User: Which surface of the target does this minibinder cover? The target is cytosolic acyl coenzyme A thioester hydrolase-like, from Tetrapoda.

Target: MKLMDEVAGIVSARHCKTNIVTASVDAINFHRKIQKGSVLTVSGRLTFTSNKSMEVEVFVDVEPFVDDTQRRYRAVSAFFTFVSLSKEGKALPIPQVVLNSAEEKKRFEEGKGRYLQSKARRQTEMHSFTQK

Starting binder: NDEDLEDLIKEFKKELKKAKKAGNDKGFKVKVVDKKSGNPLEIQYAPPKNKPTPFSFTFLMTDGGIKAAKKALKIYKEIEQ

In silico complex, binder last:
């Protein structure tokens, strides 16, 4: 998990050269166990941007060490959301992701769905917690 | 082996500096392998800016490999700045 956050943070920092913080981690899928001694590839790609946030899809892929009948497989996947902050802690606008293919556009629309659902949940929780 | 880890990290840093100095729009790949242990360290990325380019990082999942991986990512982030 920590290395996944590091890689996702690097993707976000390459896109936006400000202070970047992890806002949430969603849709974590543990598909298979990872054996000690395997070669791991942790990768990230930017999938969606709102005005002030970015979503990075992160994978952990495994090269099995000792079994020549097993091929490379995906062990973990997750979506990380990052926010750009000013020194005062205020969310800043970010550059928008550039979409060049139908596949990238589809991933963007899926990410937009996740974003809107998360935003709606936060709005509901915020209303519930404003009574002090 | 701490000395082998230091040598691996030193070589990785050298290759990252070379790749950054080349400064091209093509993606690049920096890979070093400790010949004695077989520990790989690899970063691959395409040019930044205006494109959602993937970033990947490859390492051996052992105690030594994870330690090397953490140091390598710290060095990468320092060099990027």

Model: It covers the target strand from Gly37 to Leu46 and the neighboring helix from Leu3 to Arg14. The binder's third strand pairs with that strand, while its second helix rests against the target helix. All structures and binding effects here are computed, and experiments would have to confirm them.

User: The first design makes the binder replacements Phe59Gln and Tyr76Arg. Phe59 touches target Leu3, Leu40 and Val42, and Tyr76 touches target Ile10. Is it predicted to bind less well than the parent sequence, the best so far?

Model: Yes, it is predicted to bind far less well, and no reliable bound arrangement emerges. Polar side chains probably suit these hydrophobic partners poorly.

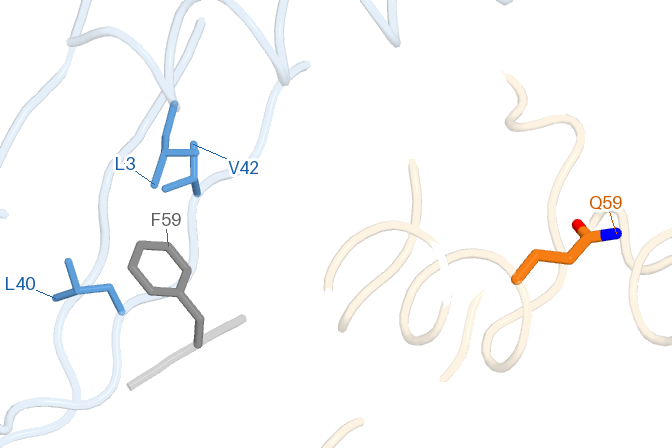
Phe59Gln overlaid on the parent's pose, with the old side chain gray, the new one orange, and target Leu3, Leu40 and Val42 blue. The close-ups each come from a single predicted structure, whose polar contacts are dashed; the text follows the consensus of the predictions, so the two can differ.

User: Binder Pro48 grazes target Arg14, and Lys49 sits near the like-charged target Lys17. Is a design with Pro48Lys, Lys49Met and Phe59Val a better binder?

Model: No, it is predicted to be poorer. Neither new loop residue makes lasting contact. Val59 keeps the backbone hydrogen bond to target Leu40 but seems too short to fill the hydrophobic patch.

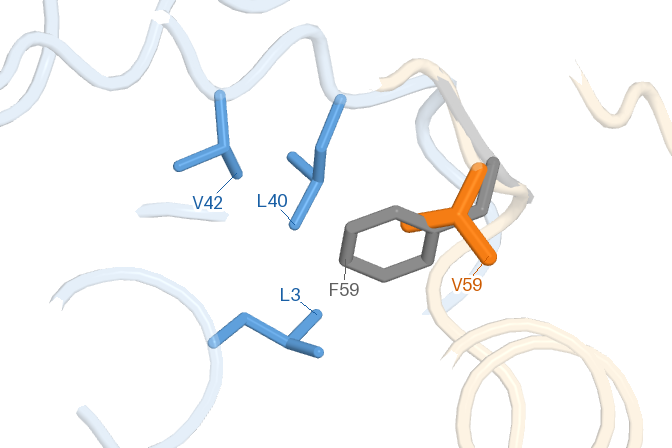
Phe59Val beside target Leu3, Leu40 and Val42.

User: Binder Pro54 brushes target Gly44 and Arg45, while Lys77 touches target Ile10 and forms a salt bridge with Glu6. How would Pro54Val with Lys77Asn change engagement?

Model: Predicted engagement is about the same, so the parent sequence stays. The salt bridge goes, perhaps offset by new backbone hydrogen bonds from binder Asn50 and Thr53.

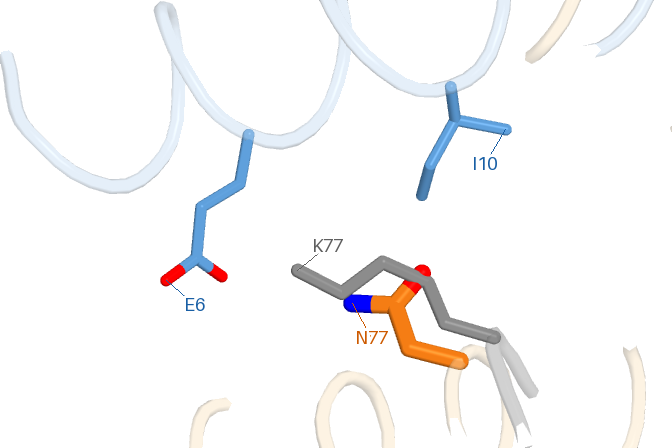
Lys77Asn beside target Glu6 and Ile10.

User: Could Lys51Arg, Phe57Leu and Met61Phe cost some grip? Lys51 skims target Asn100, Phe57 pairs with the backbone of target Val42, and Met61 lies against target Ile34 and Leu40.

Model: No, the predicted grip tightens, and this becomes the parent sequence. Arg51 reaches target Val98 and Asn100 and forms a salt bridge with Glu104. Leu57 adds target Val7, and Phe61 adds target Lys36. Any of these may outweigh the loss of binder Lys77's salt bridge.

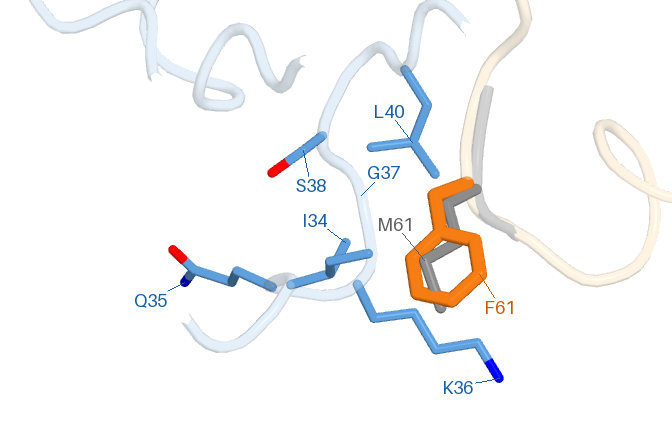
Met61Phe beside target Ile34, Lys36 and Leu40.

User: Binder Phe55 touches target Ile10, in line with Leu57 and Phe59 on their hydrophobic partners. Would a design with Phe55Ser, Leu57Thr and Phe59Ile be expected to bind less well?

Model: Yes, predicted binding is far weaker, with no dependable placement of the binder. Shrinking this row and making part of it polar probably strips away the interface's core.

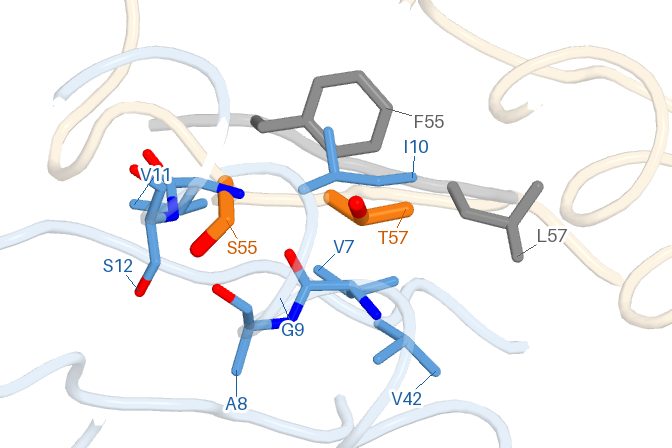
Leu57Thr and Phe55Ser overlaid on the parent's pose near target Val7, Ile10 and Val42.

User: Is a design with Arg51Asp and Phe61Asn a better binder? Arg51 pairs with target Glu104, and Phe61 covers target Ile34, Lys36 and Leu40.

Model: No, the two are predicted to be on par, and the parent sequence stays. Asp51 loses contact, but Asn61 hydrogen-bonds to the backbone of target Gln35. Binder Lys77 and Glu80 also gain salt bridges to target Glu6 and Arg14, which may compensate.

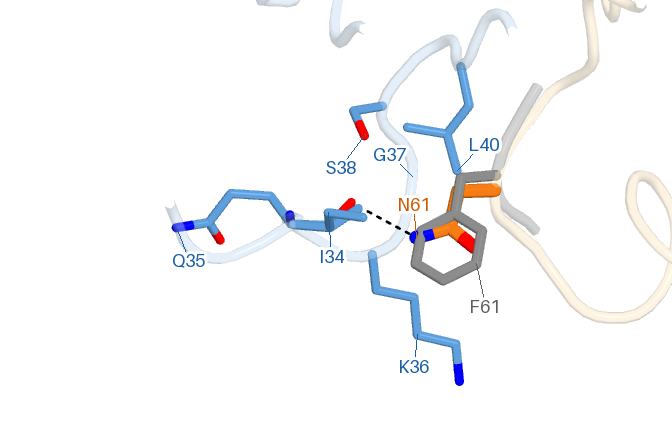
Phe61Asn beside target Ile34, Gln35 and Leu40.

User: Binder Tyr45 leans on target Arg14, and Pro54 only brushes the target strand. How would Tyr45Met with Pro54Thr change engagement?

Model: It strengthens predicted engagement, making this the parent sequence. Met45 still meets target Arg14, while Thr54 makes a backbone hydrogen bond to it and touches target Arg45. Binder Thr53 gains contacts with target Val11, Arg14 and His15. The loop may settle better, though neither replacement is tested alone.

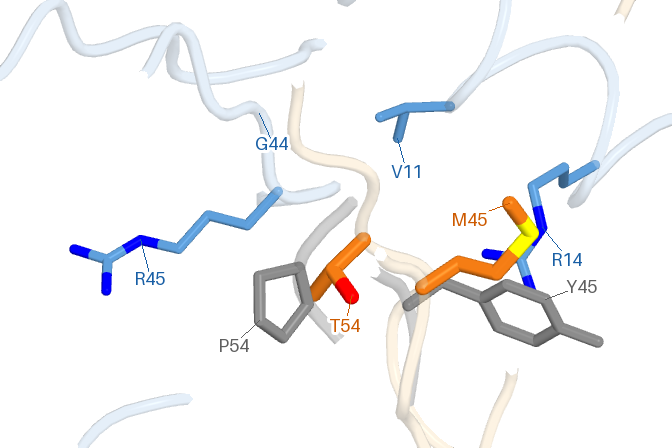
Pro54Thr and Tyr45Met beside target Val11, Arg14, Gly44 and Arg45.

User: Could Thr54Ile, Phe61Met and Ile79Val cost some grip? Thr54 bonds to target Arg14, Phe61 covers the target's Ile34 to Lys36 loop, and Ile79 has no lasting contact.

Model: Yes, the predicted grip loosens. Ile54 lacks that hydrogen bond, Met61 loses the packing against that loop, and binder Arg51 loses its salt bridge. Each could contribute.

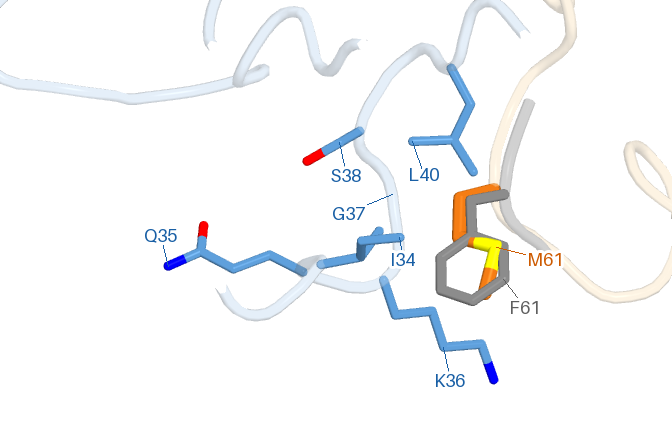
Phe61Met beside target Ile34, Gln35, Lys36 and Leu40.

User: Binder Arg51 meets target Asn100 and Glu104, and Leu73 meets target Glu6. Do Arg51Leu and Leu73Tyr make a better binder?

Model: No, a poorer one is predicted. Tyr73 adds target Ile10, but Leu51 cannot form a salt bridge, and binder Thr53 and Thr54 lose hydrogen bonds. The losses around the loop probably dominate.

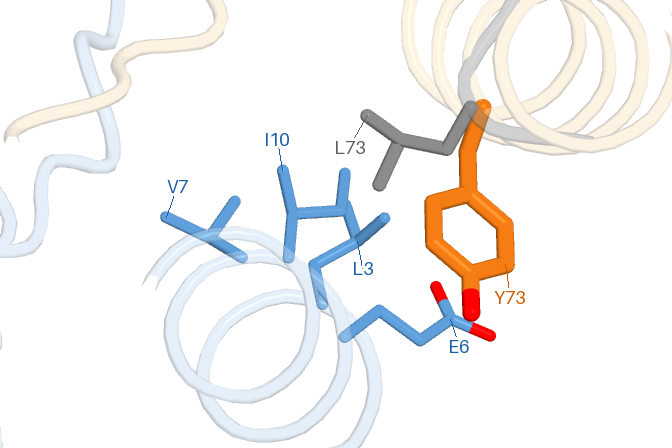
Leu73Tyr beside target Glu6 and Ile10.

User: Would a design with Arg51Asp, Leu57Met and Tyr76Phe be expected to bind less well? The old residues touch target Glu104, Val7 and Ile10, respectively.

Model: Yes, it is expected to bind far less well. Phe76 keeps its partner, but Asp51 trades the salt bridge for a backbone bond to target Asn100, Met57 loses target Val7, and binder Thr53 loses its helix contacts. Since Asp51 is tolerated in an earlier design, Met57 is a plausible but unproven cause.

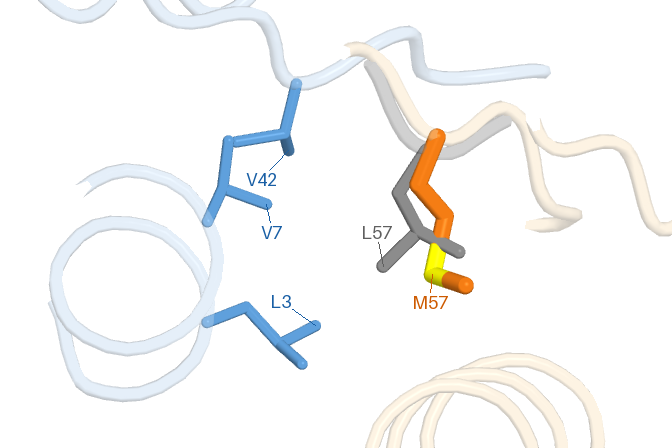
Leu57Met beside target Leu3, Val7 and Val42.

User: Binder Leu57 rests on target Val7, and Leu60 on target Gly37. How would Leu57Phe with Leu60Phe change engagement?

Model: It greatly weakens predicted engagement. Phe60 adds target Val39, but Phe57 loses target Val7, and binder Thr54 loses its bond to target Arg14. A ring may fit position 57 less well than branched leucine.

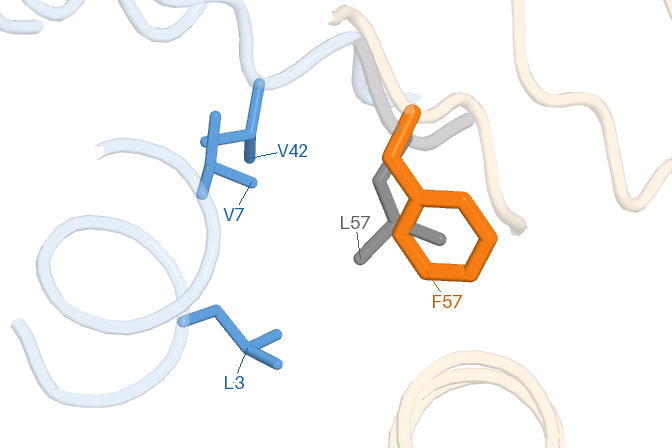
Leu57Phe beside target Leu3, Val7 and Val42.

User: Could Pro52Ile, Phe55Leu and Phe61Thr cost some grip? Pro52 touches target Leu46, Val97 and Glu104, Phe55 touches target Val7 and Ile10, and Phe61 covers the target's Ile34 loop.

Model: Yes, the predicted grip loosens. Ile52 and Leu55 keep those partners, and Thr61 hydrogen-bonds to the target backbone. The cost may lie in altered packing, or in binder Arg51 losing its salt bridge and Thr53 its bond to target Val11.

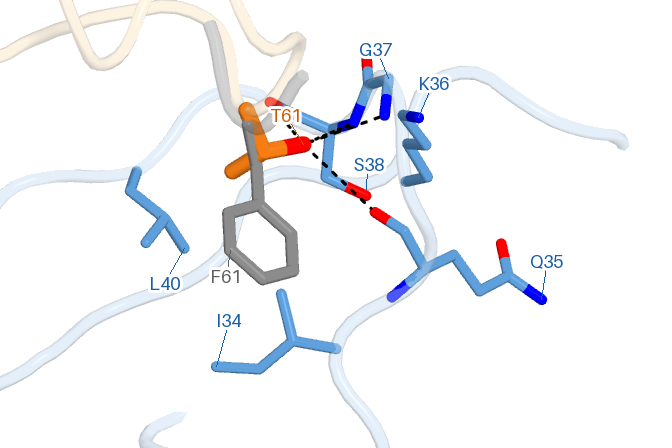
Phe61Thr beside target Gln35, Gly37, Ser38 and Leu40.

User: Binder Asn50 skims target Val98 and Asn100, while Leu60 and Phe61 sit by target Gly37. Would a design with Asn50Val, Leu60Thr and Phe61Ser be expected to bind less well?

Model: No, comparable binding is predicted, and the parent sequence stays. Val50 makes no lasting contact, and Thr60 still touches target Gly37. Ser61 hydrogen-bonds to the backbone of target Gln35, Gly37 and Ser38, perhaps making up for the missing ring.

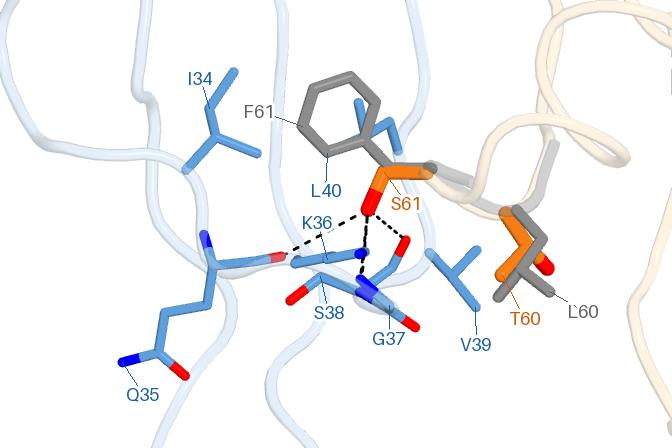
Phe61Ser and Leu60Thr beside target Ile34 through Leu40.

User: Do Pro52Ile and Lys77Val make a better binder? Pro52 nestles against target Leu46, Val97 and Glu104, and Lys77 against target Glu6 and Ile10.

Model: No, it is predicted to be on par, so neither is kept. Ile52 loses target Val97, and Val77 keeps only target Ile10. Salt bridges from binder positions 51 and 77 both vanish, suggesting that neither is essential.

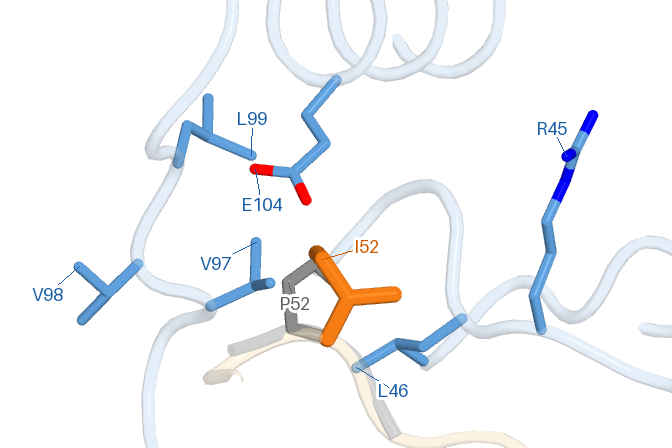
Pro52Ile beside target Leu46, Val97 and Glu104.

User: Binder Leu57 touches target Val7, and Thr62 grazes target Gly37. How would Leu57Phe with Thr62Glu change engagement?

Model: It weakens predicted engagement. Glu62 settles against target Gly37, but Phe57 again loses target Val7, reinforcing the inference that leucine fits better.

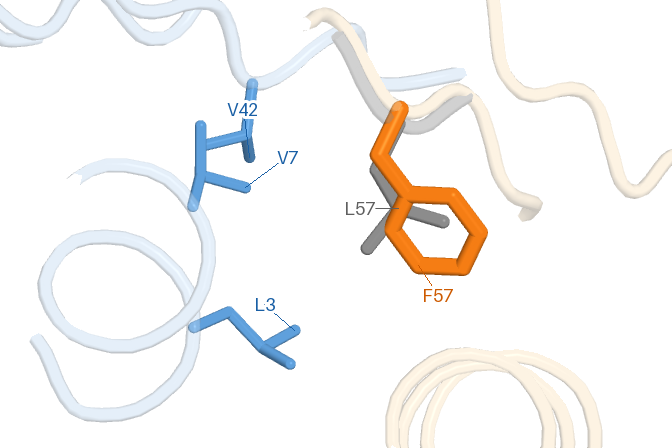
Leu57Phe near target Leu3, Val7 and Val42.

User: Could Phe55Leu, Phe59Leu and Phe61Leu cost some grip? These rings cover the target's helix, strand and Ile34 loop.

Model: Yes, the predicted grip loosens greatly. Backbone pairing survives and Leu55 keeps its partners, but Leu59 loses target Val42 and Leu61 loses target Gln35. Binder Thr53 and Thr54 also lose hydrogen bonds. Side-chain size and shape seem to matter as well as hydrophobicity.

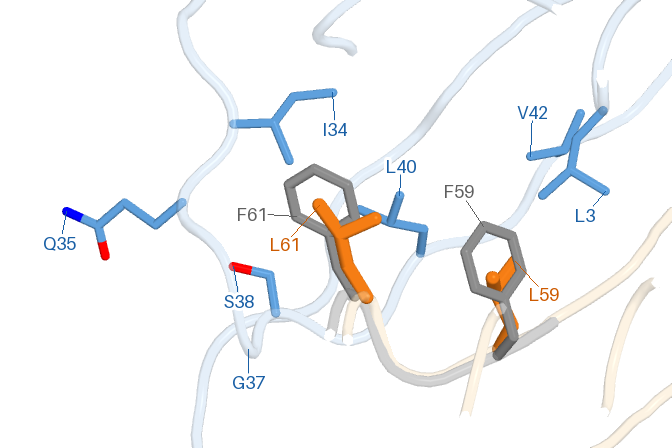
Phe61Leu and Phe59Leu beside target Leu3, Ile34, Leu40 and Val42.

User: Binder Met45 lies along target Arg14, and Phe55 against target Val7 and Ile10. Do Met45Ala and Phe55Gln make a better binder?

Model: No, a poorer one is predicted. Ala45 hardly reaches its partner. Gln55 keeps its contacts, but a polar amide probably suits those hydrophobic residues less well.

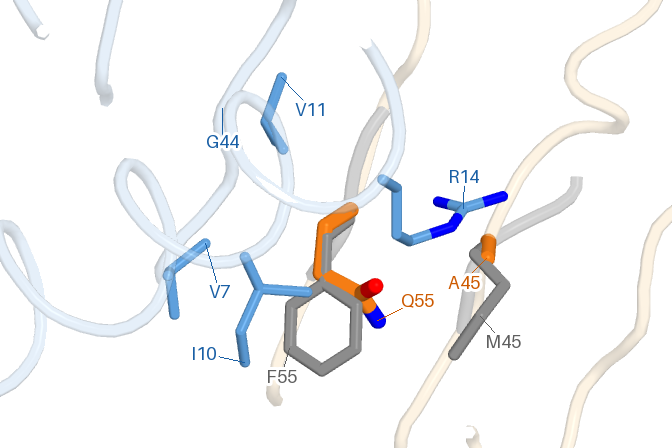
Phe55Gln and Met45Ala beside target Val7, Ile10 and Arg14.

User: Which design is best overall?

Model: The one carrying Tyr45Met, Lys51Arg, Pro54Thr, Phe57Leu and Met61Phe, which is predicted to bind far better than the starting binder.

Final sequence: NDEDLEDLIKEFKKELKKAKKAGNDKGFKVKVVDKKSGNPLEIQMAPPKNRPTTFSLTFLFTDGGIKAAKKALKIYKEIEQ

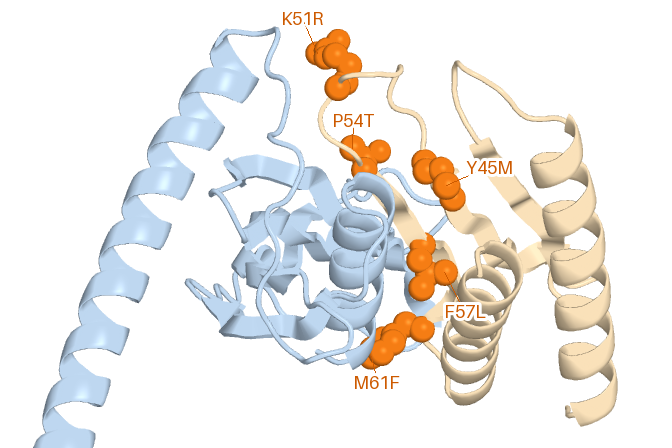
The final complex, with the target pale blue, the binder pale orange, and side chains that differ from the start as orange spheres.

User: What does this target want from a binder?

Model: The predictions favor a strand that pairs with the target backbone from Gly37 to Leu46 and presents Phe55, Leu57 and Phe59 to target Leu3, Val7, Ile10, Leu40 and Val42. They also favor binder Met45 with Thr54 near target Arg14. Binder position 61 is more forgiving: phenylalanine can pack there, or serine or asparagine can hydrogen-bond to the target backbone. The salt bridges from binder Arg51 and Lys77 appear dispensable.

The predictions argue against smaller or polar residues at binder positions 55 and 59, and against phenylalanine, methionine or threonine at 57. Every design combines replacements, so these preferences for single positions remain inferences.